Mutating a minibinder against a DUF7716 protein

Our target is a DUF7716 domain-containing protein from Bacillota.

Target sequence: MGKLIELREVLLNATDFNWEDSLFLSSSEKWSLSSQCFLFNLDDLEDDEDLPKFAIDSDFIYVLSMADVQDIVDNAQQQLLKCSELELFQAFHYYIKNDAFISFT

Starting minibinder: SREEQRRELVRLFEEYRDILEKRGVPAAVKLRYLKFRDDVRHLFRRVEDPEERKELFEELADEFEDIMKRRGASEEEIRLFRDLREKLREVILR

Predicted starting complex, target first:
């Protein structure tokens, strides 16, 4: 159904992905840069579906919209001239936990 | 200011999230609520025209309300969402 990609690839190439998609990660693991995730446009669901079947069957949960992921990455890159994948993951994790953009001061 | 409006949006979204958690609504509804929240925050950050913001906001809110109804949300849960919706509309249109 959805193609699995590593979270690092999503964070490093955020603008290559469709901002209308939703990001899903597995609820059965602690998330890291190597975590597998998939992107799915919820507008593509059948009339009687609220979530993609793969997400239900494989314990994937909605995490963020790609629009938000793109904003998180953009914000981090505006703060750091050379923004590493570790700093991008820190920004991603911070946003999910705090509902705010991280400060790298 | 925009930062004050952002903080108000966060507060409003947290209030309704707490209600959904306390009432034990289905996990799918809670996750679609988070999607709604994220989409509204995105349109607030990216859409400059207030009329366009309103139109997009109403579409997003209608979609989530329909999901609640399909999933058997109570009349009170829907009424409380409509109260949130009115407050969000006020912030979005500023």
């Amino acid at each position: 159904m959805g193609k699995l990609i590593e979270l690092r690839e999503v964070l490093l190439n955020a603008t290559d992905f469709n901002w209308e998609d939703s990001l899903f990660l597995s609820s059965s693991e602690k998330w890291s840069l190597s975590s597998q995730c998939f992107l799915f446009n919820l507008d593509d669901l059948e009339d009687d579906e609220d979530l993609p079947k793969f997400a239900i069957d494989s314990d994937f949960i909605y995490v963020l919209s790609m629009a938000d992921v793109q904003d998180i990455v953009d914000n981090a890159q505006q703060q750091l001239l050379k923004c590493s994948e570790l700093e991008l993951f820190q920004a991603f994790h911070y946003y999910i936990k705090n509902d705010a953009f991280i400060s790298f001061t | 200011s925009r930062e004050e409006q952002r903080r108000e949006l966060v507060r409003l979204f947290e209030e309704y999230r707490d209600i959904l958690e306390k009432r034990g609504v289905p996990a799918a509804v809670k996750l679609r609520y988070l999607k709604f929240r994220d989409d509204v925050r995105h349109l607030f950050r990216r859409v400059e025209d207030p009329e366009e913001r309103k139109e997009l906001f109403e579409e997003l809110a209608d979609e989530f309300e329909d999901i609640m109804k399909r999933r058997g949300a109570s009349e009170e849960e829907i009424r409380l969402f409509r109260d949130l919706r009115e407050k969000l509309r006020e912030v979005i249109l500023r």

Every structure and binding outcome here comes from prediction, with nothing measured experimentally.

We begin with the binder mutations R37Q/H42W, in helix 2. R37 has no stable target contact, and H42 rests against target A67. Predicted affinity is about unchanged, so the starting design remains our template. W42 keeps that contact and hydrogen-bonds to target D71, without evident benefit.

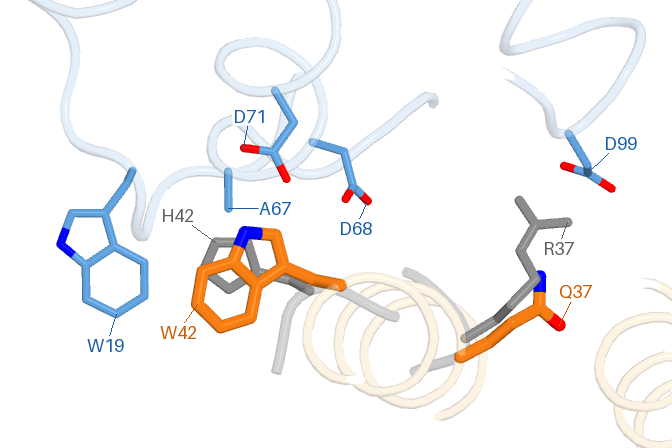
R37Q/H42W with target A67, D71 and D99, showing old side chains in gray, new ones in orange and target residues in blue. Throughout, dashed lines are the polar contacts of just the one model drawn; the text counts only contacts that most of the models share.

Next comes R32H, where the helix 2 arginine lies against target L42. Predicted affinity rises sharply, and this becomes the template. H32 still touches L42, while binder A27 and A28 gain backbone hydrogen bonds to target D50, and A27 meets target L51. Histidine may let this end of the helix settle better, outweighing a lost salt bridge between binder R71 and target D50.

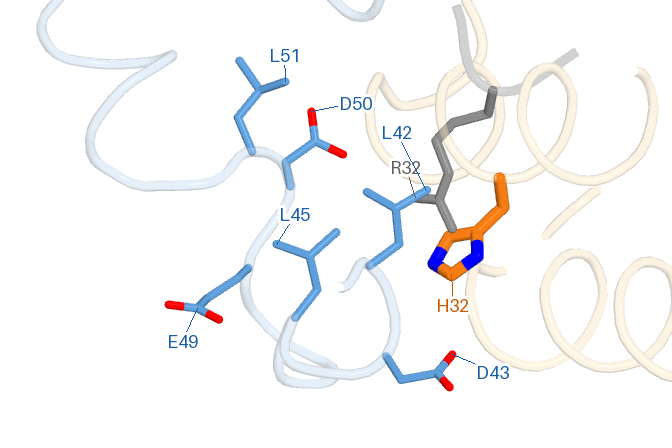
R32H with target L42, D50 and L51.

P26R/L34E changes a loop proline that grazes target D50 and a helix 2 leucine against target Y62. This candidate is expected to be a much weaker binder. R26 forms a salt bridge with D50, but binder A27 and A28 lose backbone hydrogen bonds to it. E34 puts a charge against the tyrosine ring, so either mutation could be responsible.

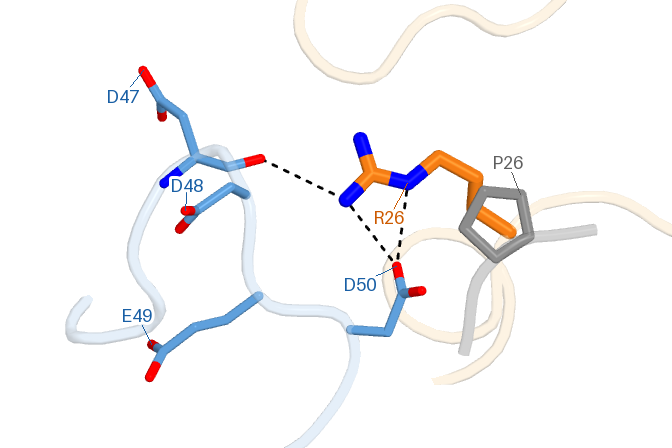
P26R with target D47 through D50.

In H32V/K35Y, both original helix 2 residues touch target L42, and K35 also meets target S65. Predicted affinity falls steeply. No reliable bound arrangement emerges, so we have no contacts to explain why.

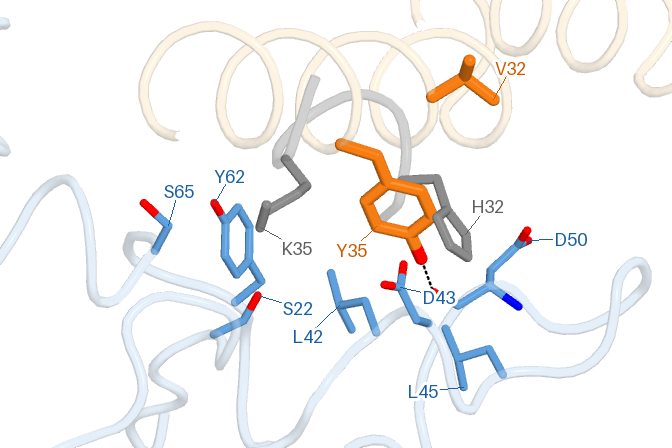
H32V/K35Y with target L42, Y62 and S65.

Now consider L31K/D38H, also in helix 2. L31 sits among target F24, L42, L51 and Y62, while D38 hydrogen-bonds to target Y62 and the S65 backbone. The pair is predicted to be very harmful, and the binder's placement becomes uncertain. Burying a charge in a hydrophobic patch and disturbing those hydrogen bonds are both plausible costs.

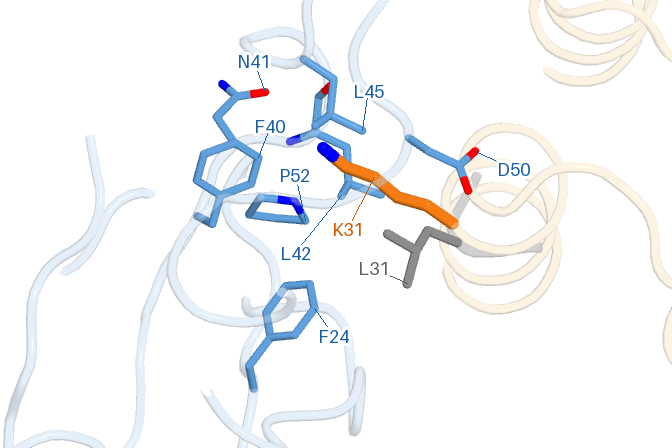
L31K, overlaid on the template's pose, with target F24 and L42.

H32W/D38V replaces the histidine on target L42 and the aspartate bonded to target Y62 and S65. The candidate is predicted to bind far more weakly, with no dependable pose. Valine's side chain cannot hydrogen-bond, and tryptophan may be too bulky, but we cannot separate their effects.

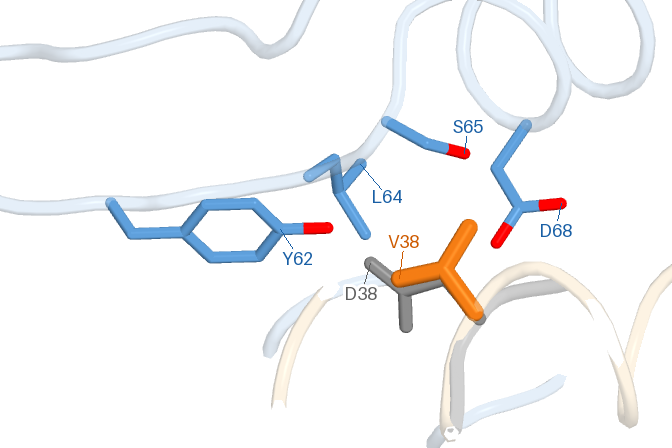
D38V, overlaid on the template's pose, with target Y62, S65 and D68.

With R46Q/L56G, we change a helix 2 arginine that forms salt bridges with target D71 and D74, and a helix 3 leucine with no lasting target contact. Predicted affinity rises, and both mutations enter the template. Q46 hydrogen-bonds to D71, and binder R45 now presses against that aspartate too. Glutamine may give its neighbor room, though neither mutation is tested alone.

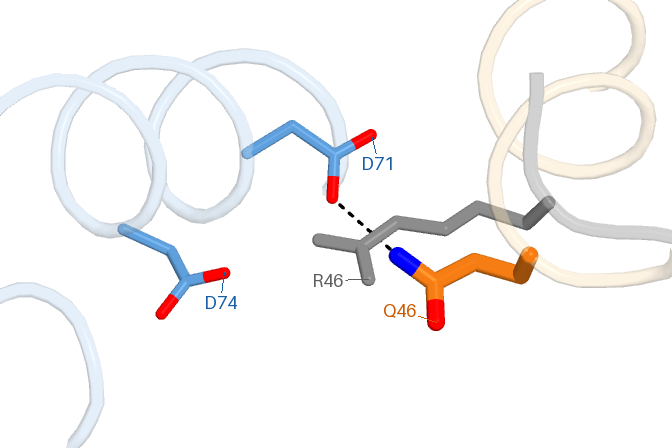
R46Q with target D71 and D74.

A28K sits early in helix 2, where alanine nestles against target D50 and bonds to it through the backbone. Here we expect a much weaker binder. K28 reaches target L45 and D47 instead, and binder R71 loses its hydrogen bonds to the target backbone at E46 and E49. The long side chain probably disrupts a close fit with this loop, despite its new salt bridge to D47.

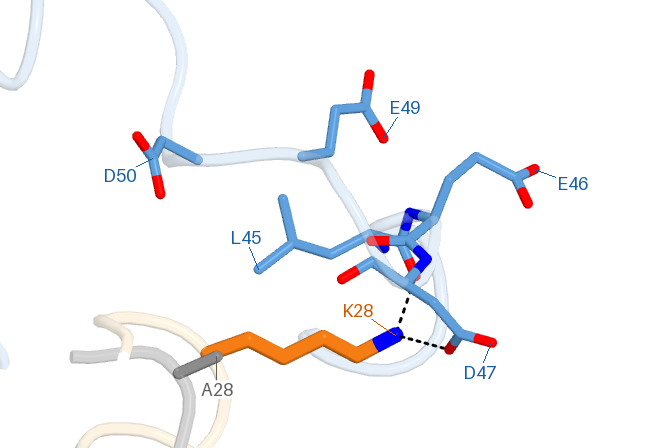
A28K with target L45, D47 and D50.

Farther along that helix, H42I replaces a histidine that touches target A67 and hydrogen-bonds to target D71. The mutation is predicted to be strongly harmful. I42 contacts target A67 and D68 without that bond, and binder L31, L34 and D38 lose contacts as well. Since tryptophan was tolerated earlier, a ring that can donate a hydrogen bond may be what matters.

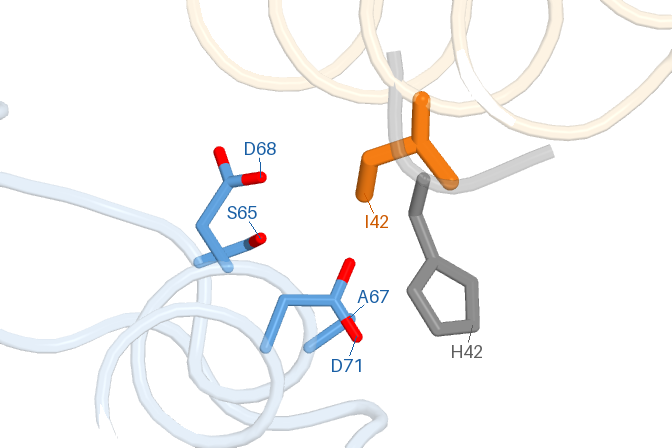
H42I with target A67, D68 and D71.

In V25A/R71K, the loop valine has no regular target partner, while R71, in helix 3, hydrogen-bonds to the target backbone at E46, D47 and E49. Predicted affinity falls. K71 retains those bonds, and although binder L34 loses a backbone bond to target Y62, the contacts leave the cause unclear.

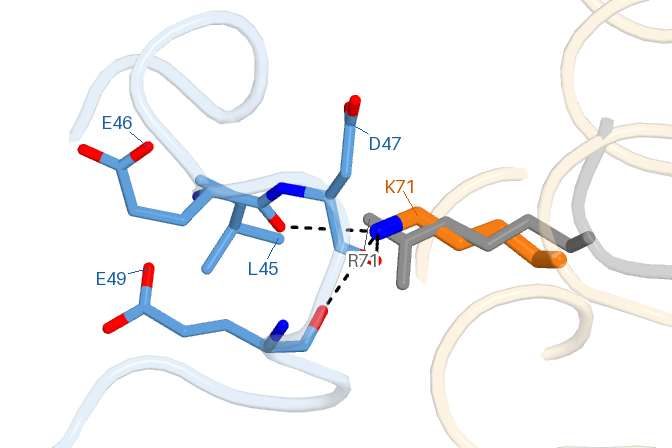
R71K with target E46, D47 and E49.

E58D/R71K alters that same loop-binding arginine, together with a helix 3 glutamate lacking stable target contacts. This pair is predicted to be harmless, but no improvement, so the template stays. K71 now bonds only to the backbone of target D47. Lysine apparently can serve here, which casts some suspicion on V25A in the previous candidate.

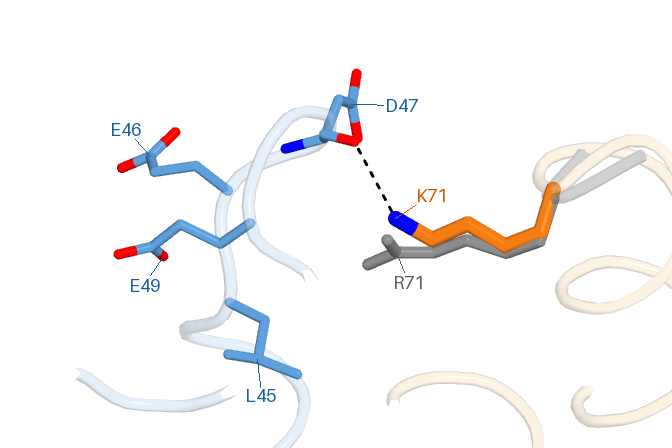
R71K with target L45, E46, D47 and E49.

R45E/R71D reverses two charges. R45, in helix 2, forms salt bridges with target D68 and D71 and lies against target Y95 and F101, while binder R71 holds the target loop. There is a large fall in predicted affinity. The new glutamate keeps only F101, and the new aspartate merely touches target D48. Both are probably repelled by their acidic surroundings.

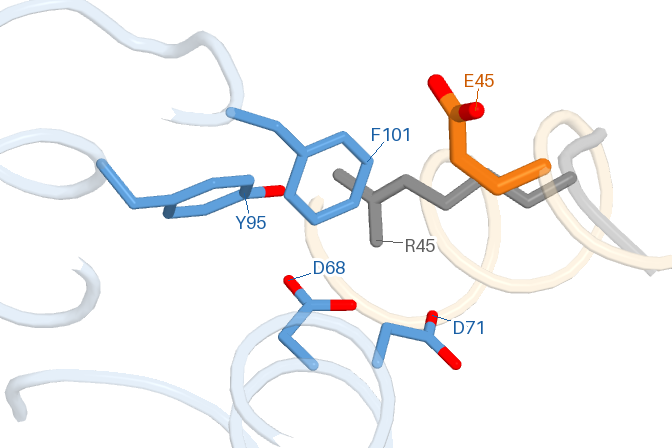
R45E with target D68, D71, Y95 and F101.

L31F/R45M changes the leucine in the target's hydrophobic patch and the arginine paired with target D68 and D71. The result is expected to be a far weaker binder, and its position is unresolved. Phenylalanine may overfill the patch, and methionine cannot form salt bridges.

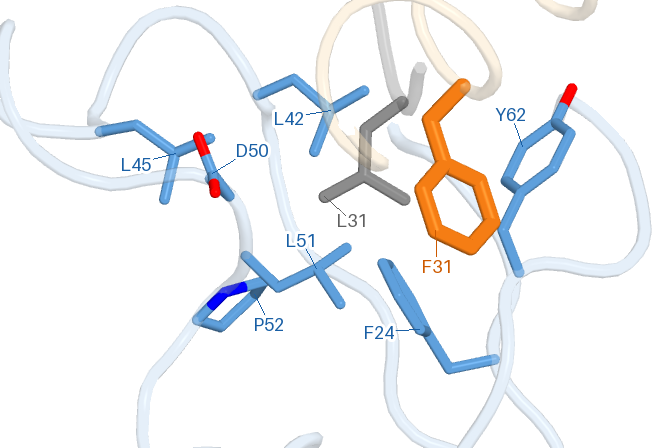
L31F with target F24, L42, L51 and Y62.

Now take D38T/R70P. Binder D38 bonds to target Y62 and S65, and R70, in helix 3, forms a salt bridge with target D47. Predicted affinity drops sharply, with no trustworthy complex to inspect. Threonine may miss the aspartate's bonds, and proline may distort the helix.

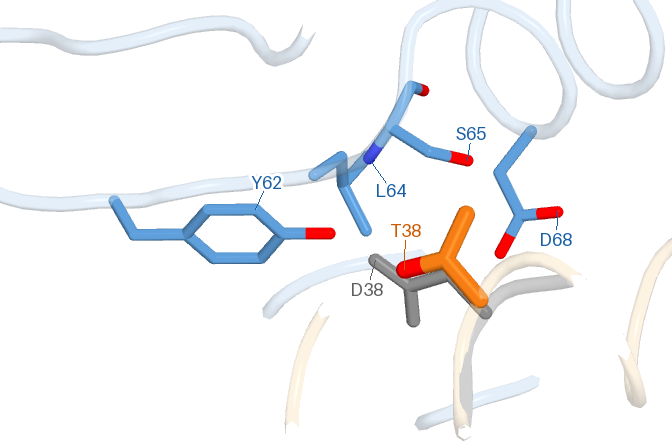
D38T, overlaid on the template's pose, with target Y62 and S65.

R6S/R71A replaces two arginines that hydrogen-bond to the target backbone: R6, in helix 1, at D99, and R71 at E46, D47 and E49. The pair is predicted to be harmful. S6 makes no lasting contact, A71 only brushes target D47, and binder L31, L34 and D38 lose contacts too. The short side chains probably cannot reach their partners, though either loss could be responsible.

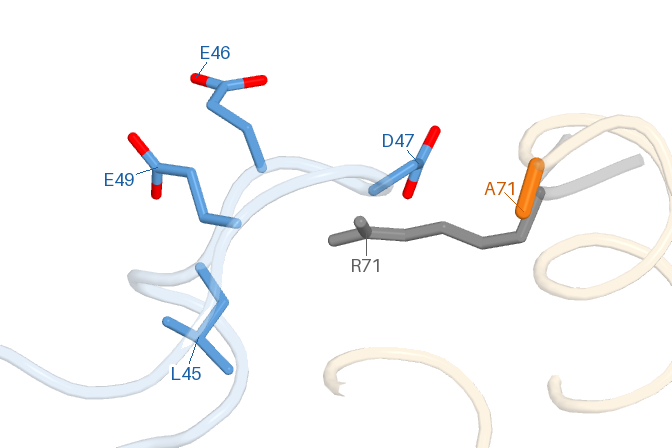
R71A with target E46, D47 and E49.

D38E lengthens the helix 2 aspartate that bonds to target Y62 and S65 and lies near the negative charge of target D68. This candidate is predicted to bind much more weakly, and cannot be placed reliably. Because the charge is unchanged, the site likely depends on aspartate's exact reach, consistent with the other mutations here.

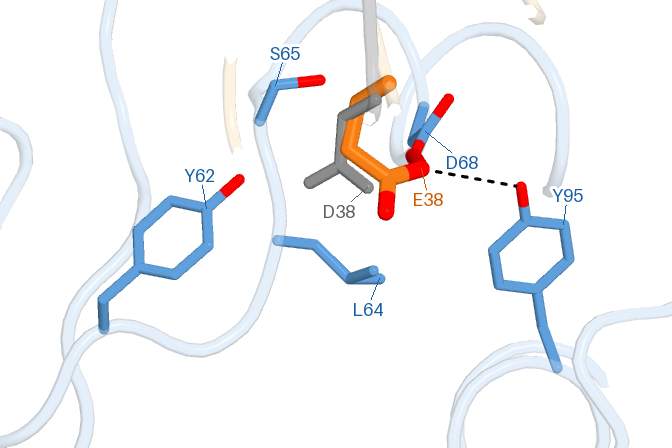
D38E, overlaid on the template's pose, with target Y62, S65 and D68.

E63K/D83E changes a glutamate in helix 3 and an aspartate in helix 4, neither in regular contact with the target. The candidate is predicted to bind more tightly, and becomes the template. K63 forms a salt bridge with target D43, binder K35 settles against target S65, and E83 has no stable partner. The new charge pairing is the likelier explanation, although the two mutations are never separated.

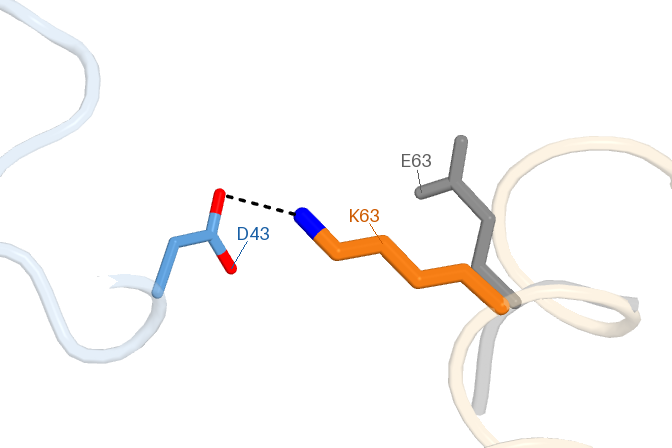
E63K with target D43.

K63Q/R71H replaces the lysine paired with target D43 and the arginine bonded to the target backbone at E46, D47 and E49. Predicted affinity falls a long way. Q63 loses the salt bridge, H71 rests on D47 without the hydrogen bonds, and binder V10 and A27 also lose contacts. Together, the mutations probably loosen helix 3 from this acidic stretch.

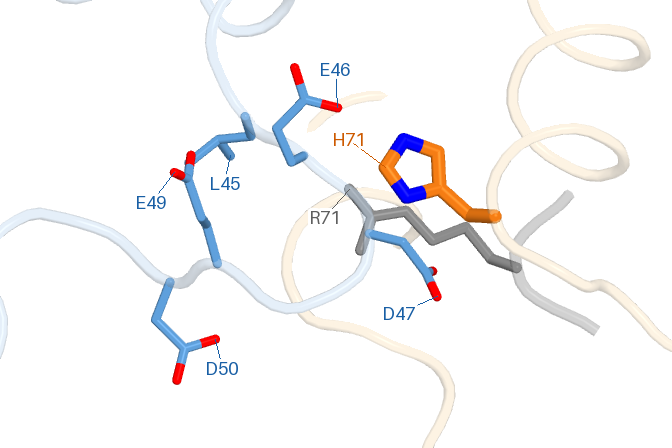
R71H with target E46, D47 and E49.

The best design overall therefore carries R32H/R46Q/L56G/E63K/D83E. It is expected to be a much stronger binder than the starting design, and its interface is confidently predicted.

Final minibinder: SREEQRRELVRLFEEYRDILEKRGVPAAVKLHYLKFRDDVRHLFRQVEDPEERKEGFEELADKFEDIMKRRGASEEEIRLFRELREKLREVILR

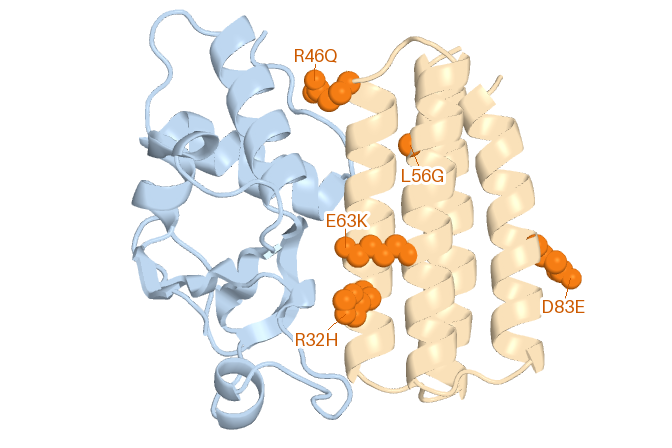
The final complex, with the target in pale blue, the binder in pale orange and the mutated side chains as orange spheres.

So what does this target want? The predictions favor an interface carried by binder helix 2. They favor leucine at 31 in the patch formed by target F24, L42, L51 and Y62, with histidine at 32 and a small alanine at 28, close to target D50. Farther along, they favor aspartate at 38 for target Y62 and S65, a hydrogen-bonding ring at 42, and arginine at 45 for target D68 and D71. At 46, neutral glutamine appears sufficient. From helix 3, they favor long, positive side chains: lysine at 63 for target D43, and arginine, or perhaps lysine, at 71 for the acidic loop.

The clearest things to avoid, each predicted from a single mutation, are lysine at 28, glutamate at 38 and isoleucine at 42. Paired mutations also argue against charge at 31 or 34, extra bulk at 31, and acidic residues at 45 or 71. Even on this acidic surface, the predictions favor added positive charge only where it leaves the close fit of helix 2 intact.